# Editing a nanobody against a VRR-NUC domain protein

The target is a VRR-NUC domain-containing protein from Pseudomonadota: MRESTIEDYLVKRVKEMGGEIRKVRWIGRNGAPDRLVMLPEWSCWVELKAPGEKAKPHQIREHERIRKAGLSVAVIDSLEGVDELLGVV

The starting binder is a 112-residue nanobody: EVQLVESGGGLVQAGGSLRLSCVASGITISGDVLAWYRQPPGNERDWVATIRGRSTKYADSVKGRFTVSRDNAKNTLYLQMNSLEPEDTATYYCWDINYIIWGQGTLVTVSS

Here is the predicted structure of the unmutated complex.
């Protein structure tokens, strides 16, 4: 299963819930998570990977900076992971 | 090192109550999507409850009896289990969906 299939599913499910989702890129900096998911009273940065793949070291460092700022980050590598993140088990 | 450690399991009579704790170390779980699963002896893991932000969701078999909550200041996820039944006997696991990480489990035994 490709990373893009998981990303497309995330986008679909967020929109079905009435949420907002944006593809993100930092200007002048590496390591931005792929997407920002925004729901009422909760938001989460999402790094998407093909099944079994892990975030690269520079991505992990950026995720930790985001978490130290008090924001949520998830690494998602499956359709089941998308459903669990969004609470539609 | 990133770890989730469950505690609070034990032997309890039917109709009793227990509170399970899941303490995270090496990560901050505020904002994470967290869940409880359980594995009855000789069976597969079953979903029990999920918390995302302030939203909670429960399996039908525990609805009304179990309550999931979190204390961000203590970096801890809780499961309050009331009106326990022998069918609730299982090893209970916490799971942080954001990090894709499981705890090691805590055994709950409910005797009749």
């Amino acid at each position: 299963m490709r990373e893009s299939t998981i990303e497309d599913y995330l986008v679909k499910r967020v929109k079905e819930m009435g949420g907002e989702i944006r593809k993100v890129r930092w200007i002048g900096r590496n390591g931005a998570p792929d997407r920002l998911v925004m729901l009422p009273e909760w938001s989460c940065w999402v790094e998407l990977k093909a099944p079994g793949e892990k975030a690269k070291p520079h991505q992990i460092r950026e995720h930790e900076r985001i978490r130290k700022a008090g924001l949520s980050v998830a690494v998602i590598d499956s359709l089941e992971g998308v459903d669990e993140l969004l609470g539609v088990v | 090192e990133v770890q989730l450690v469950e505690s609070g399991g034990g032997l309890v009579q039917a109709g009793g109550s227990l509170r399970l704790s899941c303490v995270a170390s090496g990560i901050t779980i505020s904002g994470d999507v967290l869940a409880w699963y359980r594995q009855p002896p000789g069976n597969e893991r079953d979903w029990v409850a999920t918390i995302r932000g302030r939203s909670t969701k429960y399996a039908d078999s525990v609805k009304g009896r179990f309550t999931v909550s979190r204390d961000n200041a203590k970096n801890t996820l809780y499961l309050q289990m009331n009106s326990l039944e022998p069918e609730d006997t299982a090893t209970y696991y916490c799971w942080d969906i954001n990090y894709i990480i499981w705890g090691q489990g805590t055994l709950v035994t409910v005797s009749s």

Numbering runs sequentially along each chain, not by an antibody scheme. Every structure here, and every gain, loss or tie, is computed rather than measured.

The site spans the target's Trp42, the Ser72–Val75 strand, helical residues Arg67 and Glu84–Leu86, and the chain's tail. The binder's CDR1 and CDR2 meet Trp42, while CDR3 reaches the strand, Arg67 and Glu84.

## Round 1: R52T and W95Y

Q: Would R52T with W95Y be worth keeping?

A: No, predicted binding declines sharply. In CDR2, Arg52 lies against the target's Trp42 and Leu86 and hydrogen-bonds to the Leu86 backbone, while CDR3's Trp95 only grazes target Glu84. Threonine may lack the reach, but no reliable pose emerges and the edits cannot be separated.

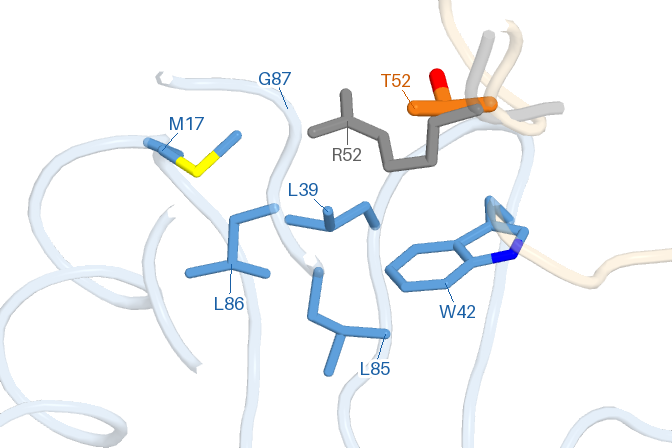
R52T near target Trp42 and Leu86, with the old side chain gray, the new one orange and target residues blue. In every panel, a dashed line is a polar contact in that particular model; only those that persist from model to model count as bonds in the text.

## Round 2: G53S

Q: Does G53S leave the target bound more firmly than the running best does?

A: No, less firmly, by prediction. Gly53 in CDR2 just brushes the target's Trp42. The serine variant has no dependable pose, so contacts cannot explain the loss.

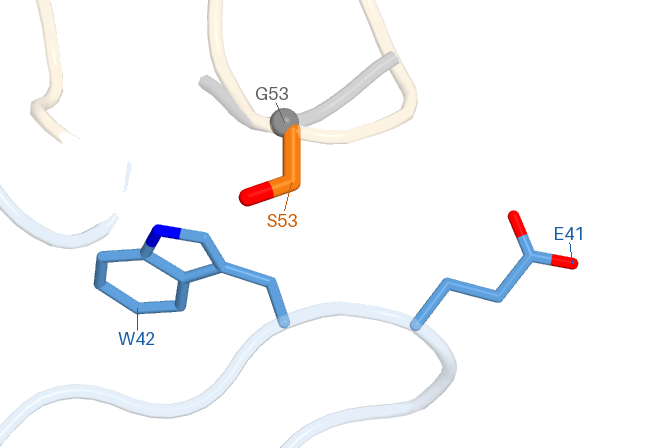
G53S overlaid on the earlier pose, beside target Glu41 and Trp42.

## Round 3: V33F

Q: Is this binder improved by V33F?

A: It appears not; modelled binding worsens greatly. CDR1's Val33 nestles against the target's Trp42 and Leu85. A phenyl ring may be too bulky there, though there is no trustworthy pose to check.

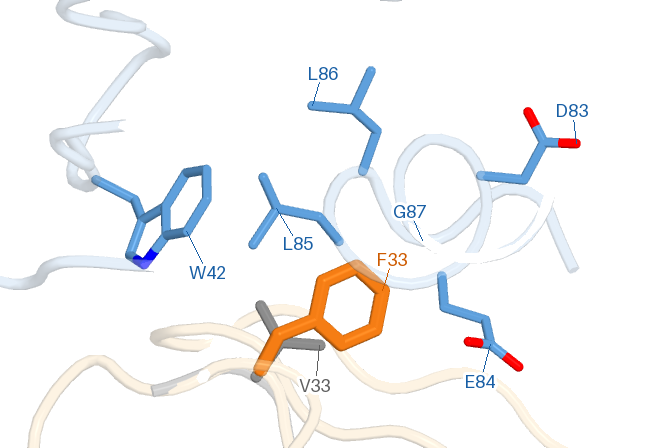
V33F overlaid on the earlier pose, near target Trp42 and Leu85.

## Round 4: D32Q

Q: Does D32Q make the association less stable?

A: Yes, it is predicted to be less stable. Asp32 in CDR1 hardly touches the target's Ser72 and Val73, and glutamine yields no convincing pose. Such faint contacts leave the decline unexplained.

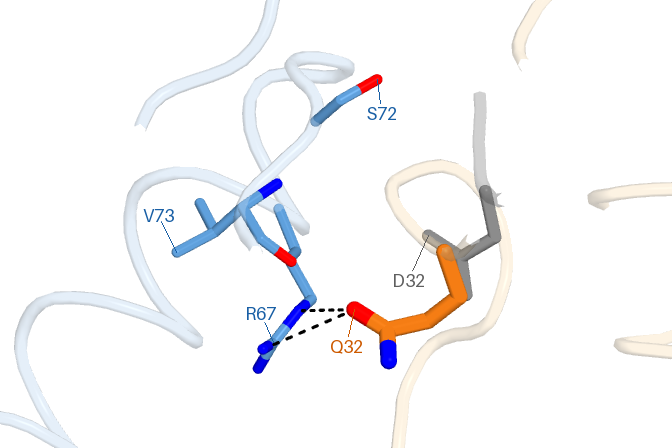
D32Q near target Arg67, Ser72 and Val73.

## Round 5: D32V and I97T

Q: Would D32V with I97T be worth adopting?

A: No, computed binding falls steeply, with no reliable pose. Asp32 makes little contact, but CDR3's Ile97 rests on the target's Glu84 and Leu85. Smaller, polar threonine may cover them poorly, although either edit could be responsible.

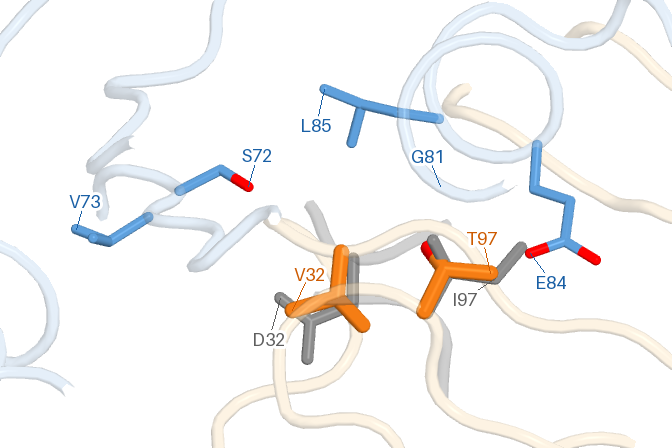
I97T and D32V overlaid on the earlier pose, near target Ser72, Val73, Glu84 and Leu85.

## Round 6: Y99F

Q: Does Y99F hold the target more firmly?

A: No, about as firmly in the model, so it is not kept. CDR3's Tyr99 both leans on and hydrogen-bonds to the target's Arg67. Phenylalanine retains only the packing, suggesting that the hydroxyl adds little.

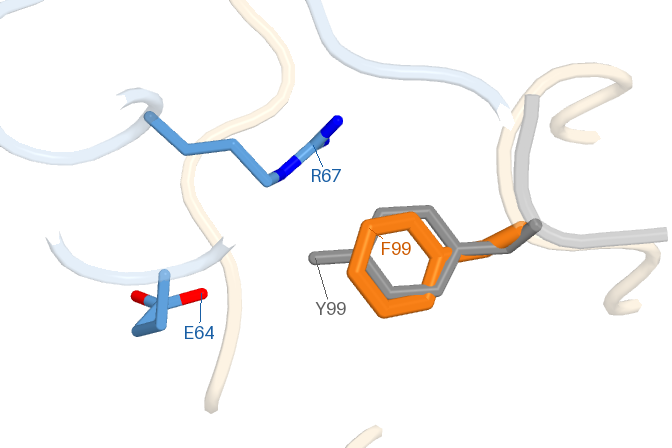
Y99F beside target Glu64 and Arg67.

## Round 7: I100K

Q: Does I100K improve this binder?

A: It appears so; predicted binding strengthens. Ile100 in CDR3 only skims the target's Val75 and Asp77, whereas lysine forms a salt bridge with Asp77. That pairing seems to outweigh a lost hydrogen bond between binder Asn98 and target Ser72. I100K joins the running best.

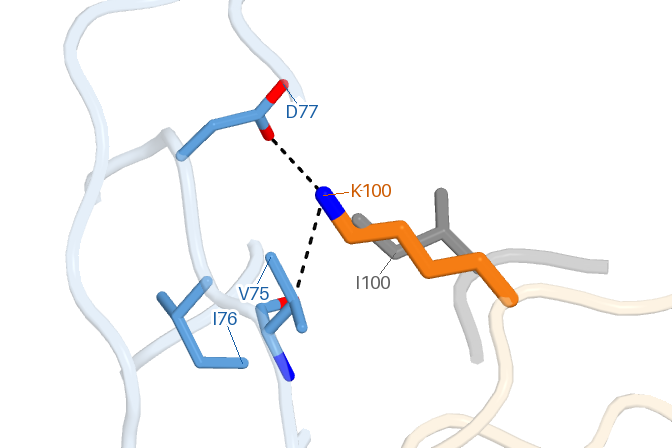
I100K beside target Val75, Ile76 and Asp77.

## Round 8: I97E and Y99R

Q: Do I97E and Y99R make the association less stable?

A: Yes, computed stability drops. Glu97 gives up isoleucine's contact with target Leu85 and puts a negative charge beside target Glu84. Arg99 bridges to target Glu64 but lies against like-charged Arg67.

The binder regains Asn98's bond to Ser72, yet loses Lys100's salt bridge and framework Tyr37's hydrogen bond to Glu84. Acid against acid is a plausible cause, though neither edit is isolated.

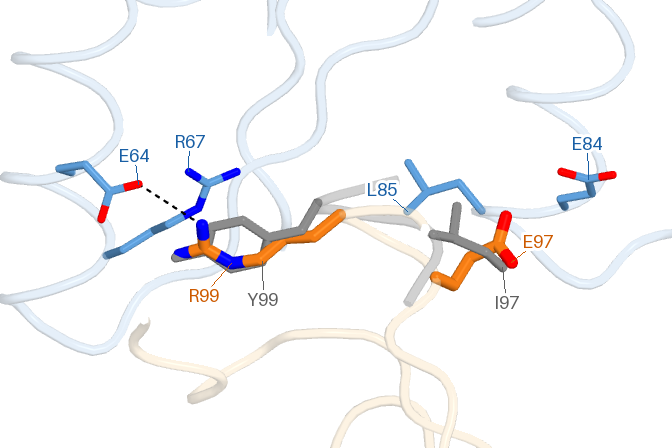
I97E and Y99R with target Glu64, Arg67, Glu84 and Leu85.

## Round 9: T50F and R52S

Q: Would T50F with R52S be worth keeping?

A: No, predicted binding is far weaker, and no pose is dependable. CDR2's Thr50 scarcely meets the target's Glu84, while Arg52 contacts Trp42 and the Leu86 backbone. Serine probably cannot span both, but the added ring could also interfere.

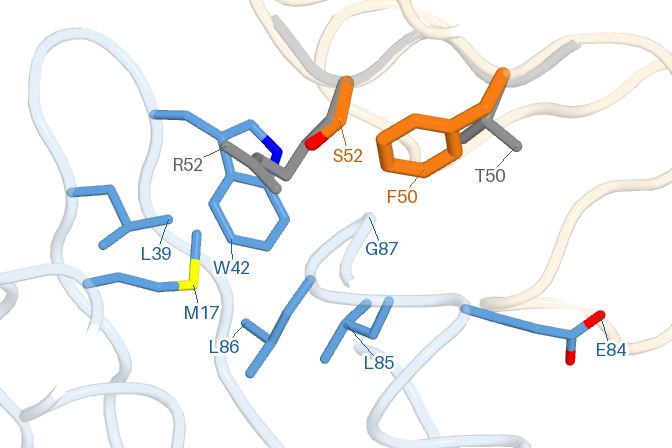
R52S and T50F overlaid on the earlier pose, near target Trp42, Glu84 and Leu86.

## Round 10: R52I

Q: Is the target bound more firmly with R52I?

A: No, less firmly in the model. Isoleucine touches the target's Trp42 and Cys44 but cannot make arginine's hydrogen bond to Leu86. The pose shifts: binder Gly31 and Val33 let go of Trp42, and Tyr37 of Glu84. New contacts, including a salt bridge from binder Asp32 to target Arg67, apparently fail to compensate.

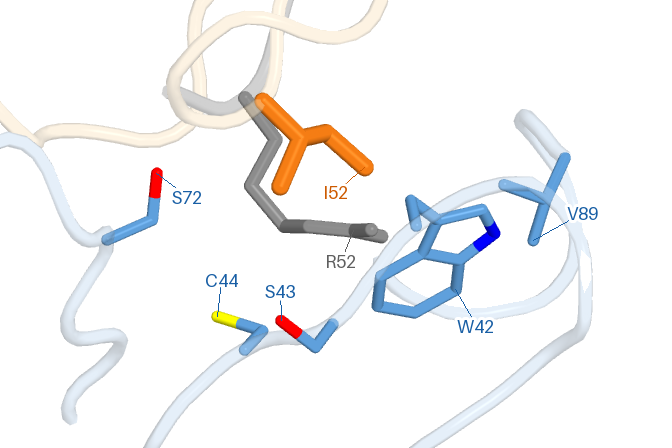
R52I near target Trp42 and Cys44, with the old binder overlaid on the new pose.

## Round 11: R54H

Q: Is the binder improved by R54H?

A: It appears not; predicted binding hardly changes, and Arg54 stays. This CDR2 residue forms a salt bridge with target Glu41 in the starting model but only grazes it in the running best. Histidine does likewise, so little seems at stake.

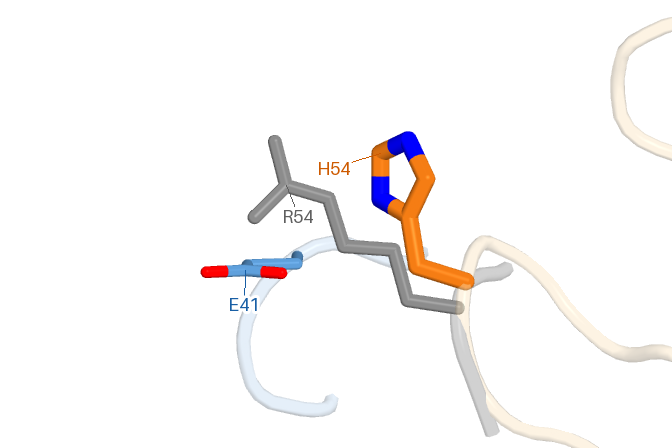
R54H beside target Glu41.

## Round 12: D32R and Y99V

Q: Do D32R and Y99V destabilize the association?

A: Yes, the model makes it much less stable. Val99 loses tyrosine's hold on the target's Arg67. Arg32, replacing a marginal aspartate, bridges to target Glu64 but sits against like-charged Arg67. The pose moves, and binder Gly31 and Val33 lose their grip on Trp42, which may cost more than the new contacts return.

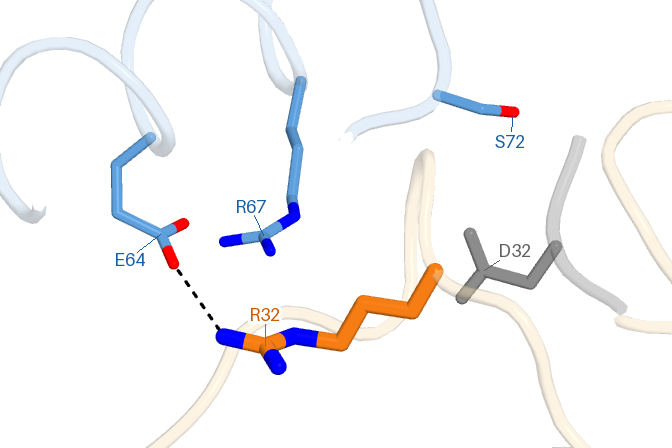
D32R with target Glu64, Arg67 and Ser72.

## Round 13: G53S and S55R

Q: Would G53S with S55R be worth adopting?

A: Yes, predicted binding improves, and both enter the running best. Ser53 settles against the target's Trp42, which glycine only brushed. Where CDR2's Ser55 had no steady partner, arginine lies along target Val89 and hydrogen-bonds to its backbone. Binder Thr50 and Arg52 also engage target Val88.

Since G53S alone fares worse, arginine's reach to the tail is the likelier source of the gain, though the edits may cooperate.

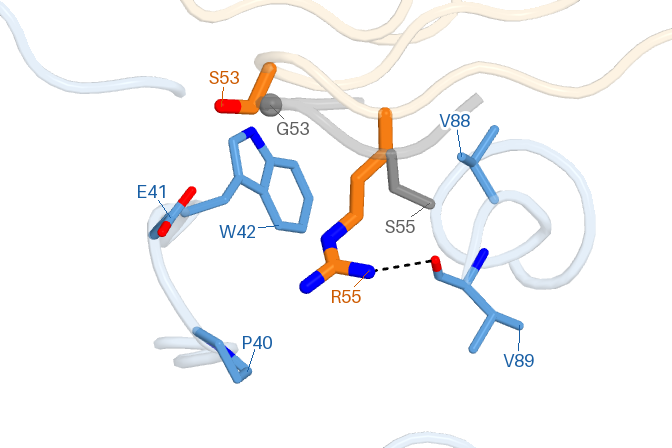
S55R and G53S near target Trp42, Val88 and Val89.

## Round 14: N98L

Q: Does N98L leave the target more firmly bound?

A: No, far less firmly, by prediction. CDR3's Asn98 hydrogen-bonds to the target's Val73 backbone and pairs main chain to main chain with Val75. Leucine touches Ser72, Val73 and Ala74 but keeps neither bond, and several contacts elsewhere vanish. This strand seems to need a polar partner.

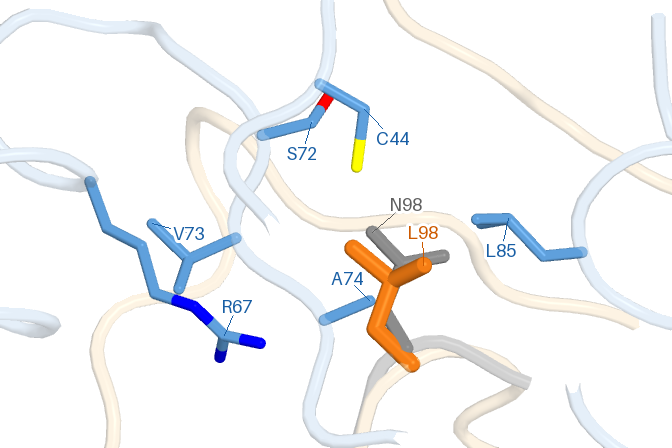
N98L beside target Ser72, Val73 and Ala74.

## Round 15: Y99D

Q: Does Y99D make this a better binder?

A: It appears not; computed binding worsens. Aspartate trades tyrosine's packing and hydrogen bond for a salt bridge with the target's Arg67. Binder Ile27 and Thr28 also gain contacts with Arg67 and Glu64, respectively. Covering Arg67 from position 99 may matter more than matching its charge.

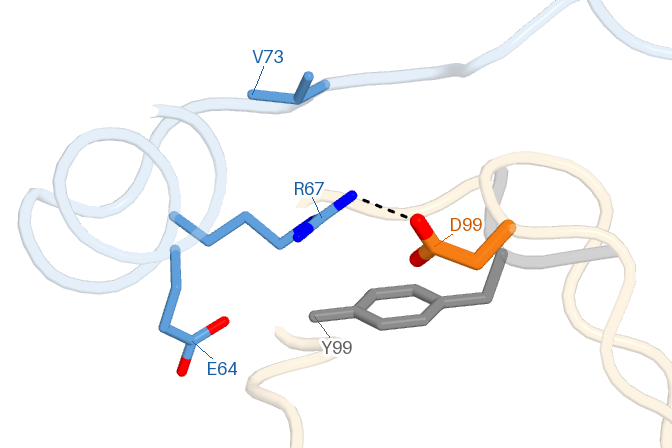
Y99D with target Glu64, Arg67 and Val73.

## Round 16: R52M and R55D

Q: Do R52M and R55D make the association less stable?

A: Yes, much less stable in the prediction, with no credible pose. The two arginines donate hydrogen bonds to the target's backbone at Val88 and Val89. Neither new side chain can do that, which may release the tail.

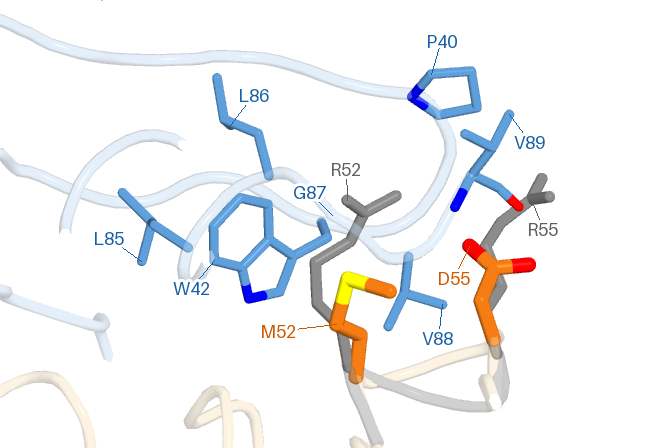
R52M and R55D overlaid on the earlier pose, near target Trp42, Val88 and Val89.

## Round 17: R52I

Q: Would R52I be worth keeping in the current running best?

A: No, predicted binding declines. Isoleucine contacts the target's Trp42, Leu86 and Gly87 but loses arginine's hold on Val88. Binder Thr50 and Arg55 also disengage from the tail, although Lys57 gains a bond to the Gly87 backbone. Arg52 seems to help its neighbors keep their contacts.

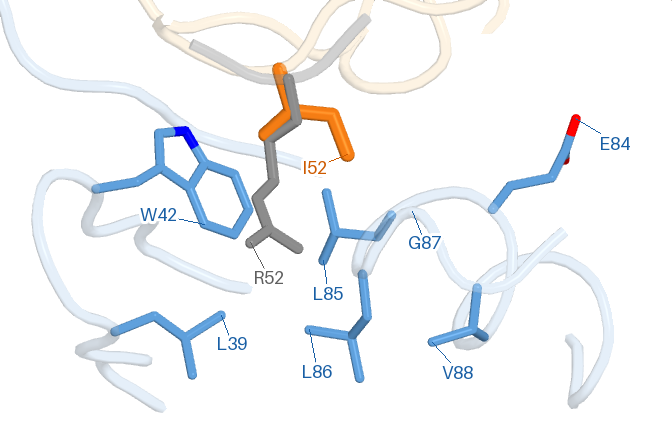
R52I among target Trp42, Leu86, Gly87 and Val88.

## Round 18: S30K and Y99R

Q: Do S30K and Y99R bind the target more firmly than the running best does?

A: Yes, more firmly in the model, and both are carried forward. CDR1's Ser30 has no steady contact, and lysine only skims target Ser72. Arg99 keeps tyrosine's packing against target Arg67 despite the like charge, while binder Val33 loses target Leu85. These contacts do not explain the gain, and neither edit can claim it alone.

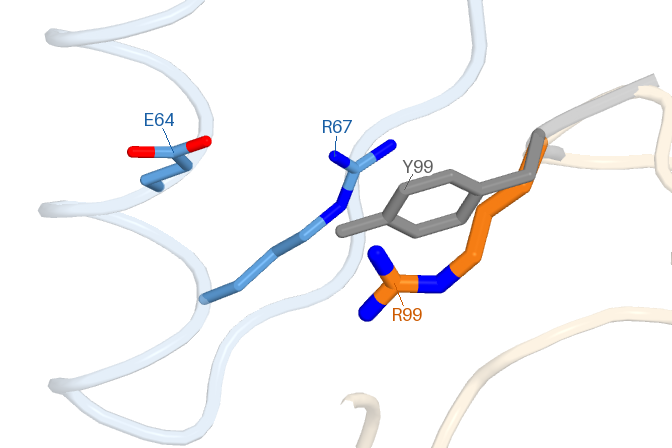
Y99R beside target Glu64 and Arg67.

## Round 19: R52L and R55V

Q: Is this binder improved by R52L with R55V?

A: It appears not; predicted binding is far weaker. Leu52 keeps the target's Trp42 but loses Val88, and Val55 finds no steady partner. Both arginine bonds to the tail disappear, and a new salt bridge from binder Arg99 to target Glu64 seems a poor substitute.

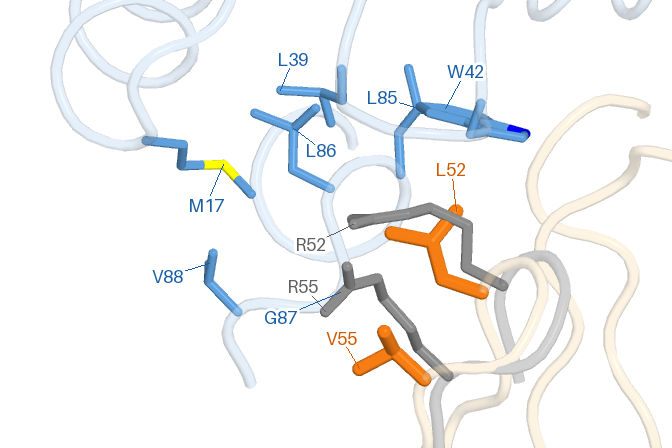
R52L and R55V near target Trp42, Leu86 and Val88.

## What this target wants

The overall best design carries S30K, G53S, S55R, Y99R and I100K: EVQLVESGGGLVQAGGSLRLSCVASGITIKGDVLAWYRQPPGNERDWVATIRSRRTKYADSVKGRFTVSRDNAKNTLYLQMNSLEPEDTATYYCWDINRKIWGQGTLVTVSS

It is predicted to bind far better than the start, with moderate confidence in the modelled interface.

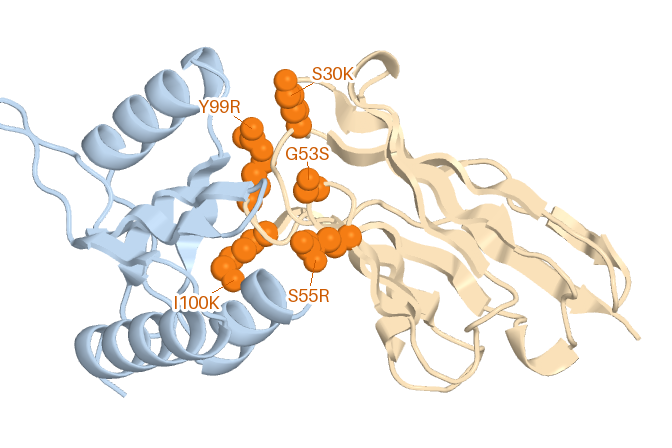
The final complex, with the target pale blue, the binder pale orange and changed side chains as orange spheres.

The predictions favor long hydrogen-bond donors for the target's tail: binder Arg52 lying against Trp42 and bonding to Val88, and Arg55 reaching Val89. Every variant replacing Arg52 fares worse. They also favor compact Val33 against target Trp42, Asn98 bonding to the Val73–Val75 strand, and Lys100 opposite Asp77. Binder Gly31 adds backbone bonds to Trp42 and Ser72, while Tyr37, Trp95 and nonpolar Ile97 surround target Glu84.

Binder position 99 seems to suit a large side chain covering target Arg67, and position 54 tolerates histidine. The models argue against bulk at 33, leucine at 98, aspartate at 99 and replacing Asp32, and, on evidence from paired edits only, against polar or acidic residues at 97.